# Recognition of riboflavin kinase by a helical minibinder

A protein surface that mixes aromatic rings, hydroxyl groups and charges poses a double problem: a partner must cover the nonpolar parts while compensating any polar group it takes away from water. The site examined here, on riboflavin kinase from Nitrososphaerota, was such a surface, and its partner was a 70-residue minibinder. Binding was never measured; all structures and outcomes came from computational prediction.

Target sequence: MNLLNLKERLLIFLAQSGAYTKSLNMSTSTIAQHLGTSQQSASRILIQLEQNGYIEKIIVGKTTLIRLTNKGLEELRSLYVILKSIFEKPMEIVLEGRVFSGLGEGFYYISLPQYFEQIRERVGFTPYPGTLNIQLLSKDSIENRMLLERIADIPIDGFTNGQRTYGGAKCIKALFNGEQEAALIFVERTHYGKDVVEVIAPVYLRGKYNLRDGDKVFLKITLKTSTQNNNVLNAEAK

Starting binder: MKFDADDFDSPKLRELIRYAIEHLDELSEEEFLAYAYQMVYEAVDLEGEEAKRFAEGMGELFEEWHRRHQ

Predicted starting complex, target first:
Amino acid sequence: MNLLNLKERLLIFLAQSGAYTKSLNMSTSTIAQHLGTSQQSASRILIQLEQNGYIEKIIVGKTTLIRLTNKGLEELRSLYVILKSIFEKPMEIVLEGRVFSGLGEGFYYISLPQYFEQIRERVGFTPYPGTLNIQLLSKDSIENRMLLERIADIPIDGFTNGQRTYGGAKCIKALFNGEQEAALIFVERTHYGKDVVEVIAPVYLRGKYNLRDGDKVFLKITLKTSTQNNNVLNAEAK
Amino acid sequence: MKFDADDFDSPKLRELIRYAIEHLDELSEEEFLAYAYQMVYEAVDLEGEEAKRFAEGMGELFEEWHRRHQ
Repeated sequence: MNLLNLKERLLIFLAQSGAYTKSLNMSTSTIAQHLGTSQQSASRILIQLEQNGYIEKIIVGKTTLIRLTNKGLEELRSLYVILKSIFEKPMEIVLEGRVFSGLGEGFYYISLPQYFEQIRERVGFTPYPGTLNIQLLSKDSIENRMLLERIADIPIDGFTNGQRTYGGAKCIKALFNGEQEAALIFVERTHYGKDVVEVIAPVYLRGKYNLRDGDKVFLKITLKTSTQNNNVLNAEAK
Repeated sequence: MKFDADDFDSPKLRELIRYAIEHLDELSEEEFLAYAYQMVYEAVDLEGEEAKRFAEGMGELFEEWHRRHQ
């Protein structure tokens, strides 16, 4: 019995076959045999994956080739990050990156009363207005950021002011450069990719650390310990 | 600075922007933030290009205040 649905199993099979580095000539019959399903179901799944942007079909003469898109690869990387966190059970996550300047939008959003008050109440500090933008340096930091976004546990609710709808966000507490109280904020309608993280803090971080664009910084996030889960499992085994 | 009060239609918002720019050297951190919050409050209903220009202008103003008061 396979716990993964057919779409996930197909994406994995395509990746195992090399579809993320090249386009593959792979028949519906081969896919159906691998998945243990009919050719009709395999064809339907392929259509759905293409419609959702996870694969693309490339026609060369009479041949149709299949390749994973970046979206398809990101879906698999998201699954990998979840599974990795389950088995490694990390207690501490580090992000490393370089400071950069955005367009100023972080100041505007953090200053809105409906975001400001929720941050103060739910995150537990009065935010200095604005965000510090950090471009992540490594594959490990990007994967860590993807995990943190998924498990961030402090909700900031969106709102409507009668004419405009503002999206929500999620926060998770962090230590900036290992010492300064801060939080990561994952905005629902961000323009940034998975290689960027935005930081809020009760102080002006650029001033406190004399930061300029390009300066290296890190964030340290302590996760809930897996000891409680292990204790529950151990108690049941006794 | 590229932040220009004349880019905005609201007379109240224009007044706030002009005052903050003209007195940027004199404003304490507490005073600067109070004006900044008031400008954001007046700009909450801006749309489209005005909203973009306001957000960028506030970022520029914030950076310039900090540069002058280093």

Each step placed substitutions in the parent sequence, meaning the best binder up to that point, and was judged against it.

## 1. p.Phe62Tyr

The sequence containing p.Phe62Tyr was predicted to bind the target more loosely and was set aside. Phe62, in binder helix 3, had nestled against target Phe107, Tyr128 and Tyr204. An added hydroxyl may have been hard to accommodate among those rings, but the variant could not be placed reliably enough to tell.

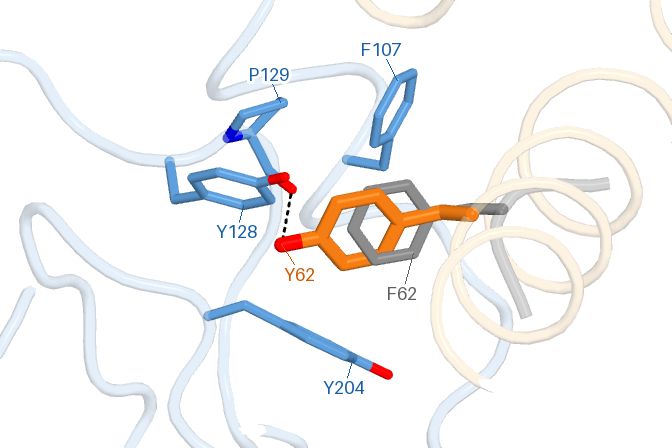
The p.Phe62Tyr site, with the old side chain in gray, the new one in orange, and target Phe107, Tyr128, Pro129 and Tyr204 in blue. These views use one predicted model apiece and draw its polar contacts as dashes; some don't hold up in repeat predictions, and the text doesn't count them.

## 2. p.His66Met

Given p.His66Met, predicted binding dropped, and the parent sequence stood. His66 in binder helix 3 had hydrogen-bonded to target Tyr128 and rested against both it and Tyr204. Methionine lacks the polar ring nitrogens of histidine, a plausible cost, although the variant's binding geometry was uncertain.

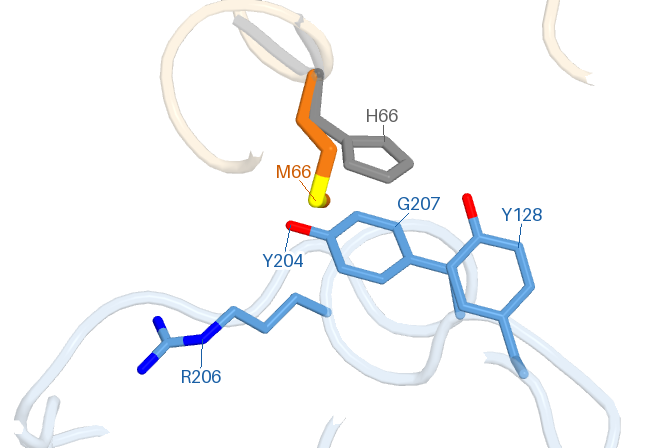
The p.His66Met variant laid onto the parent pose, near target Tyr128 and Tyr204.

## 3. p.Ala43Glu/p.Glu63Ile

With p.Ala43Glu/p.Glu63Ile, modelled binding weakened, and neither substitution was kept. Binder Ala43, in helix 2, had only grazed target Tyr108, and binder Glu63, in helix 3, had grazed target Ser101. These marginal contacts did not explain the loss, and no dependable model of the new complex emerged.

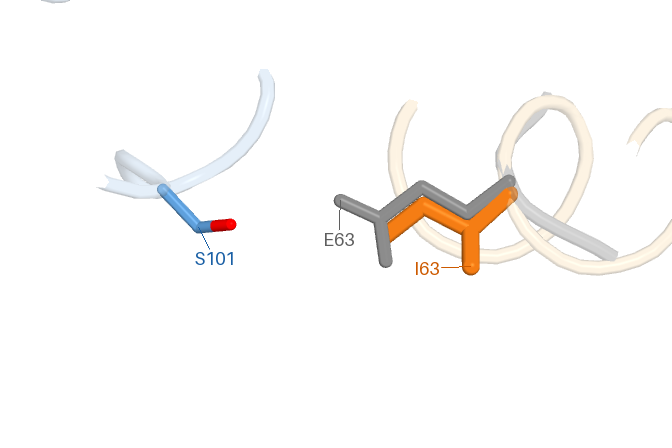
The p.Glu63Ile substitution laid onto the parent pose, beside target Ser101.

## 4. p.Asp45Tyr/p.Glu63Ser

The double substitution p.Asp45Tyr/p.Glu63Ser left predicted binding about as it was. In a binder loop, Tyr45 settled against target Asn161, which aspartate had only brushed, and the neighbouring Val44 backbone gained a hydrogen bond to the same residue. Binder Ser63 made no lasting contact, and binder His66 lost its packing against target Tyr128. Gains and losses may have cancelled, and the parent sequence was retained.

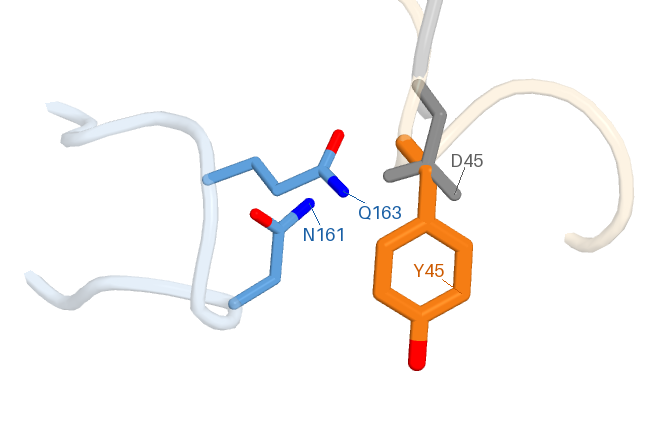
The p.Asp45Tyr site with target Asn161 and Gln163.

## 5. p.Ala51Glu/p.Glu56Arg

Against the parent sequence, the p.Ala51Glu/p.Glu56Arg variant won by a wide margin on predicted affinity. Both positions lay in binder helix 3. Ala51 had scarcely reached target Arg164, whereas Glu51 formed a salt bridge with it, hydrogen-bonded to target Tyr108 and Tyr166, and lay against Tyr108. Binder Arg56 preserved the contact with target Leu103 and added packing and a salt bridge with target Glu105.

Pairing opposite charges probably helped, although this step could not divide the credit. Both substitutions were carried forward, even though binder His66 lost its packing against target Tyr128.

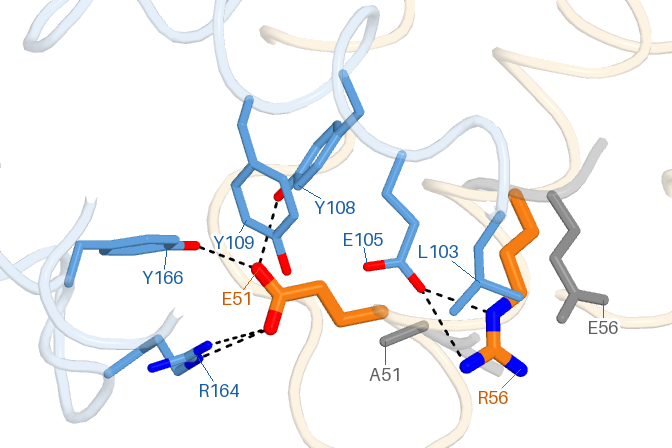
The p.Ala51Glu/p.Glu56Arg sites with target Leu103, Glu105, Tyr108, Tyr109, Arg164 and Tyr166.

## 6. p.Tyr37Phe

The sequence containing p.Tyr37Phe was predicted to bind more tightly and became the parent sequence. In binder helix 2, Tyr37 had rested on target Ser111 and Pro129; phenylalanine kept both contacts and also reached target Phe116. Elsewhere, binder Phe32 gained packing against target Phe107, and binder Glu51 against target Tyr166. Since only a hydroxyl was removed, this largely nonpolar patch appeared to prefer a plain aromatic ring.

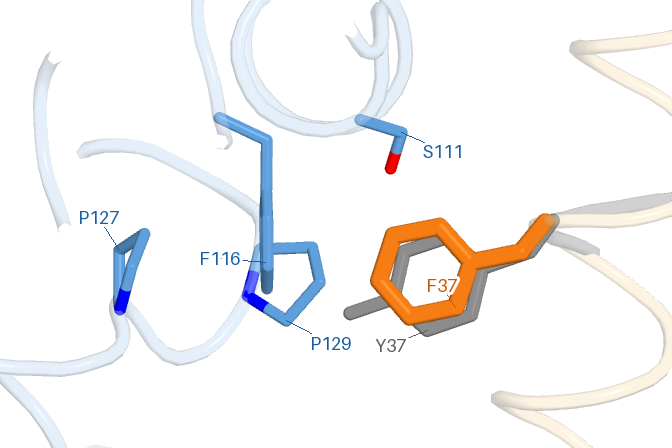
The p.Tyr37Phe site with target Ser111, Phe116, Pro127 and Pro129.

## 7. p.Glu51Trp/p.His66Tyr

Given p.Glu51Trp/p.His66Tyr, computed binding dropped steeply, and the pair was rejected. The binder gave up the carboxylate that had engaged target Tyr108, Arg164 and Tyr166, along with the histidine bonded to target Tyr128. Lost polar pairing or crowding by the larger rings could have been responsible, but the model offered no trustworthy arrangement to inspect.

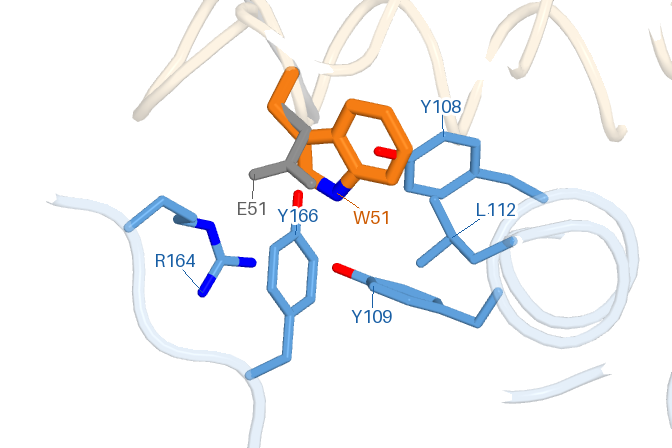
The p.Glu51Trp substitution laid onto the parent pose, near target Tyr108, Arg164 and Tyr166.

## 8. p.Glu29Ile/p.Phe37Tyr

With p.Glu29Ile/p.Phe37Tyr, predicted binding weakened greatly, and the parent sequence stood. Ile29, in binder helix 2, still leaned on target Tyr128 but could not supply glutamate's hydrogen bond. Binder Tyr37 lost the contacts with target Phe116 and Pro129 and only skimmed Ser111, while packing elsewhere shifted in both directions. Step 6 suggested that the restored hydroxyl bore part of the cost; the share due to isoleucine remained unknown.

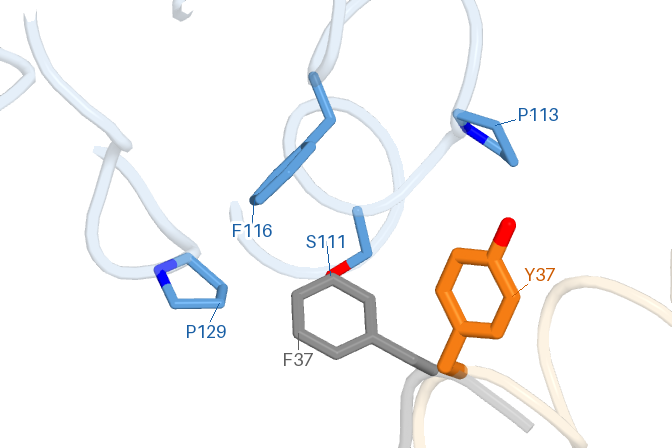
The p.Phe37Tyr site with target Ser111, Pro113, Phe116 and Pro129.

## 9. p.Arg56Glu

The charge reversal p.Arg56Glu weakened modelled binding, so arginine stayed. The salt bridge to target Glu105 gave way to two negative charges lying close together, which presumably repelled each other. This single reversion showed that binder Arg56 was favored in its own right, a question step 5 had left open.

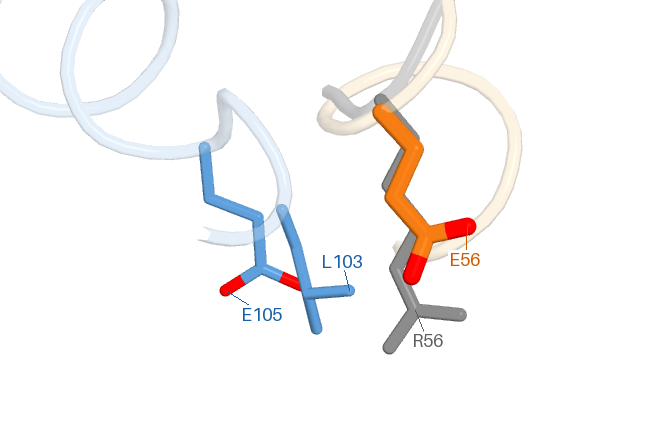
The p.Arg56Glu site with target Leu103 and Glu105.

## 10. p.Phe32Leu/p.Ala55Met

Against the parent sequence, the p.Phe32Leu/p.Ala55Met variant lost heavily on predicted affinity and was discarded. In binder helix 3, Met55 added target Tyr109 to alanine's contacts with Glu105 and Tyr108. In helix 2, however, binder Leu32 gave up target Phe107 and merely brushed Tyr128. Binder Leu33 and Ala36 also lost Phe107, and binder Phe37 lost target Pro129. Either the missing ring or the added bulk of methionine could have unseated helix 2.

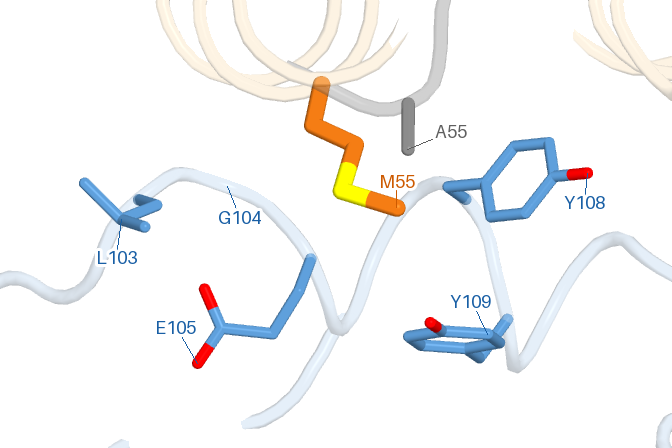
The p.Ala55Met site with target Glu105, Tyr108 and Tyr109.

## 11. p.Phe37Leu

The sequence containing p.Phe37Leu was predicted to bind far more loosely and was not kept. Leucine retained the contact with target Ser111 but not those with Phe116 or Pro129, and binder Phe32 slipped off target Phe107. Hydrophobicity alone was apparently insufficient: spanning this patch seemed to require the reach and flat face of a phenyl ring.

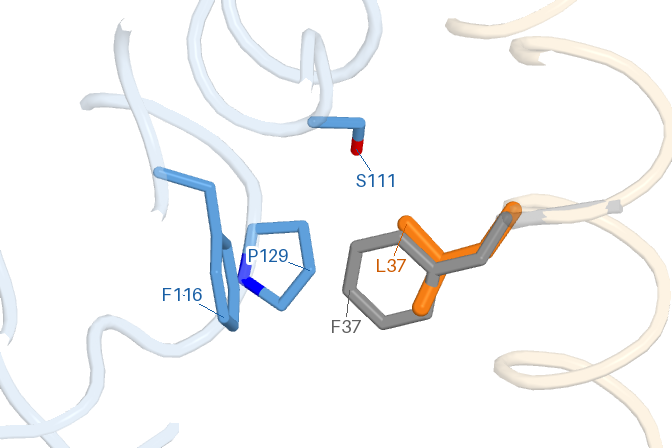
The p.Phe37Leu site with target Ser111, Phe116 and Pro129.

## 12. p.Leu46Val/p.Phe62Asn

Given p.Leu46Val/p.Phe62Asn, predicted binding rose, and both substitutions entered the parent sequence. In the binder loop, Leu46 had made no persistent contact, whereas Val46 hydrogen-bonded through its backbone to target Arg164, perhaps because valine favored a different loop shape. Binder Asn62 lost target Tyr204 but stayed against Phe107 and Tyr128, adding a hydrogen bond to the latter.

Binder Arg56 and His66 regained packing against target Leu103 and Tyr128, respectively. In exchange, binder Glu29 lost its hydrogen bond to target Tyr128, and binder Glu51 its packing against target Tyr166. The net benefit could not be assigned to either substitution alone.

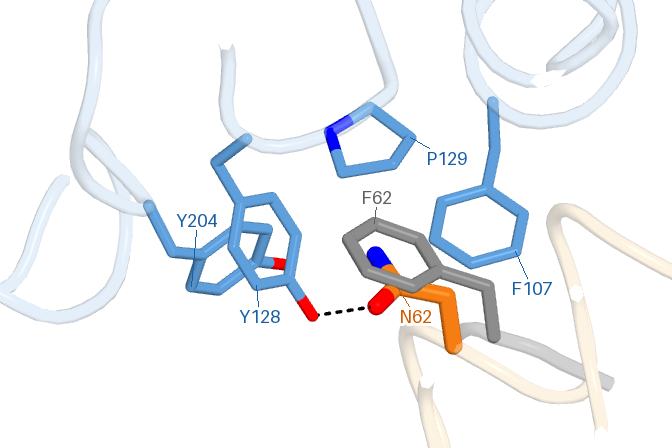
The p.Phe62Asn site with target Phe107, Tyr128, Pro129 and Tyr204.

## 13. p.Val46Ala/p.Arg56Pro

With p.Val46Ala/p.Arg56Pro, computed binding weakened, and the pair was dropped. Binder Ala46 lacked the backbone bond to target Arg164, consistent with the side chain influencing loop geometry. Binder Pro56 still touched target Glu105 but lost the salt bridge and the contact with Leu103, while binder Phe32 left target Phe107. Proline, having no backbone amide hydrogen, may also have disturbed helix 3.

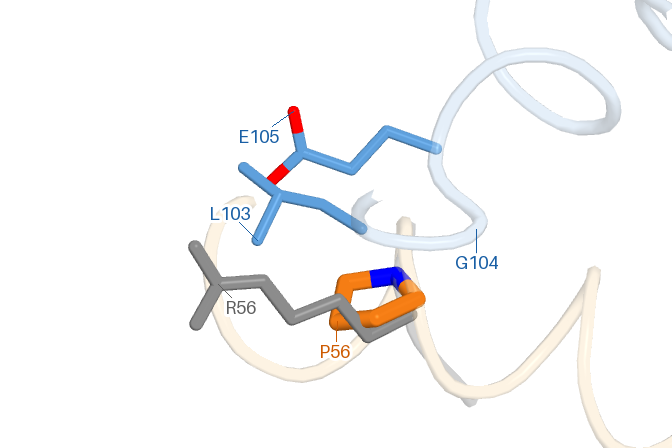
The p.Arg56Pro site with target Leu103, Gly104 and Glu105.

## 14. p.Glu51Val

The nonpolar substitution p.Glu51Val left predicted binding essentially unchanged, and glutamate was retained. Valine maintained packing against target Tyr108 and Arg164 without the salt bridge or the hydrogen bonds to target Tyr108 and Tyr166. That polar network therefore seemed to offer little net advantage, possibly because it only just repaid the cost of stripping water from a carboxylate.

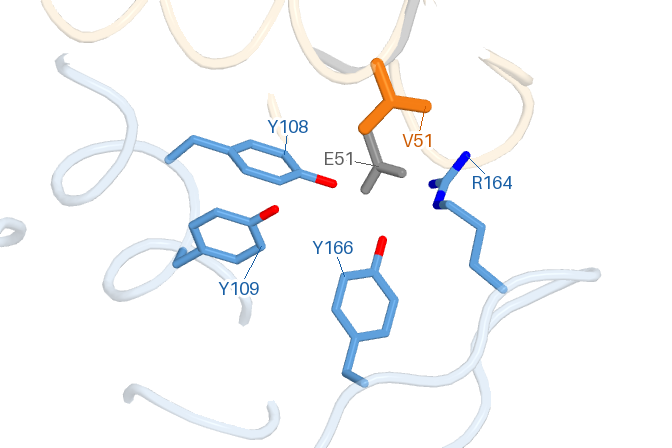
The p.Glu51Val site with target Tyr108, Tyr109, Arg164 and Tyr166.

## 15. p.Glu29Arg/p.Val46Glu

Against the parent sequence, the p.Glu29Arg/p.Val46Glu variant lost by a large margin on predicted affinity and was set aside. Binder Arg29 still lay against target Tyr128, and binder Glu46 kept the backbone bond to target Arg164. The visible losses were indirect, as binder Leu33 and Asn62 both ceased to pack against Tyr128. A looser fit around that ring may have contributed, but the contacts did not reveal which substitution caused it.

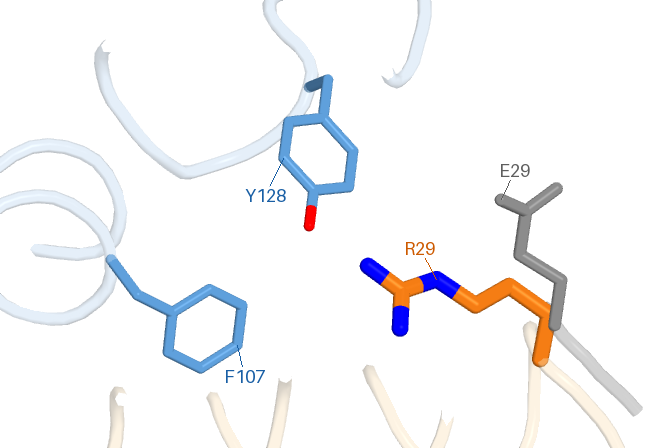
The p.Glu29Arg site with target Phe107 and Tyr128.

## 16. p.Asn62Trp

The sequence containing p.Asn62Trp was predicted to bind more loosely, so asparagine stayed. Tryptophan preserved the contacts with target Phe107 and Tyr128, hydrogen bond included, and also reached Tyr204. Binder Glu29 and Glu51 recovered the interactions lost in step 12, yet binder Leu33 and His66 lost their packing against target Tyr128. The bulky indole may have displaced neighbours whose contacts were worth more than those gained.

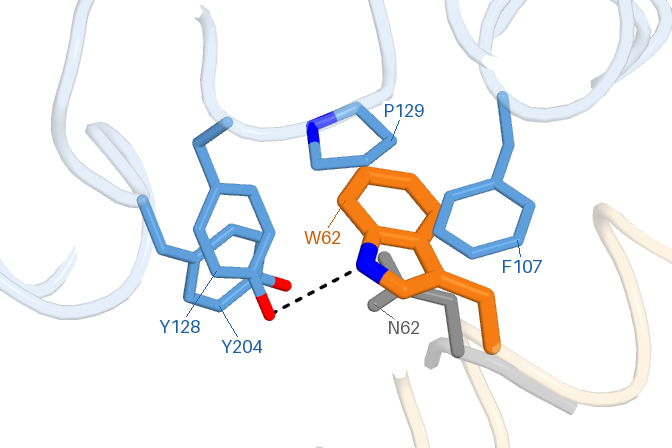
The p.Asn62Trp site with target Phe107, Tyr128, Pro129 and Tyr204.

## What the predictions favored

The best sequence was that of step 12, which differed from the start by p.Tyr37Phe/p.Leu46Val/p.Ala51Glu/p.Glu56Arg/p.Phe62Asn. Its predicted binding was far better than that of the starting binder, and its interface was modelled with confidence.

Final binder: MKFDADDFDSPKLRELIRYAIEHLDELSEEEFLAYAFQMVYEAVDVEGEEEKRFARGMGELNEEWHRRHQ

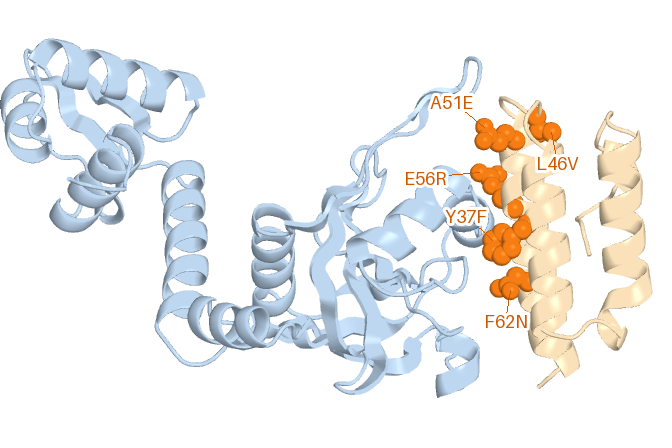
The whole final complex, with the target in pale blue, the binder in pale orange and the side chains that differ from the start as orange spheres.

The predictions favored a nonpolar face on binder helix 2, where Phe32, Leu33 and Ala36 covered target Phe107, and binder Val40 met target Tyr108, Ser111 and Leu112. The clearest individual preferences in the binder were phenylalanine at 37, over tyrosine or leucine, and a positive arginine at 56, over glutamate, opposite target Glu105.

Binder position 51 accepted glutamate or valine, both packing against target Tyr108 and Arg164. Binder Val46, with its backbone bond to Arg164, was favored jointly with a compact, polar Asn62, which joined binder Glu29, Leu33 and His66 around target Tyr128.

The models argued against tyrosine or tryptophan at binder position 62 and methionine at 66. Replacing the binder's Glu29 or Phe32, enlarging its Ala55, or introducing Trp51 or Pro56 was also suspect, though each was tested only in a pair. Overall, the predictions favored preserving the fit around target Phe107, Tyr128 and Pro129 over adding bulk to reach further contacts.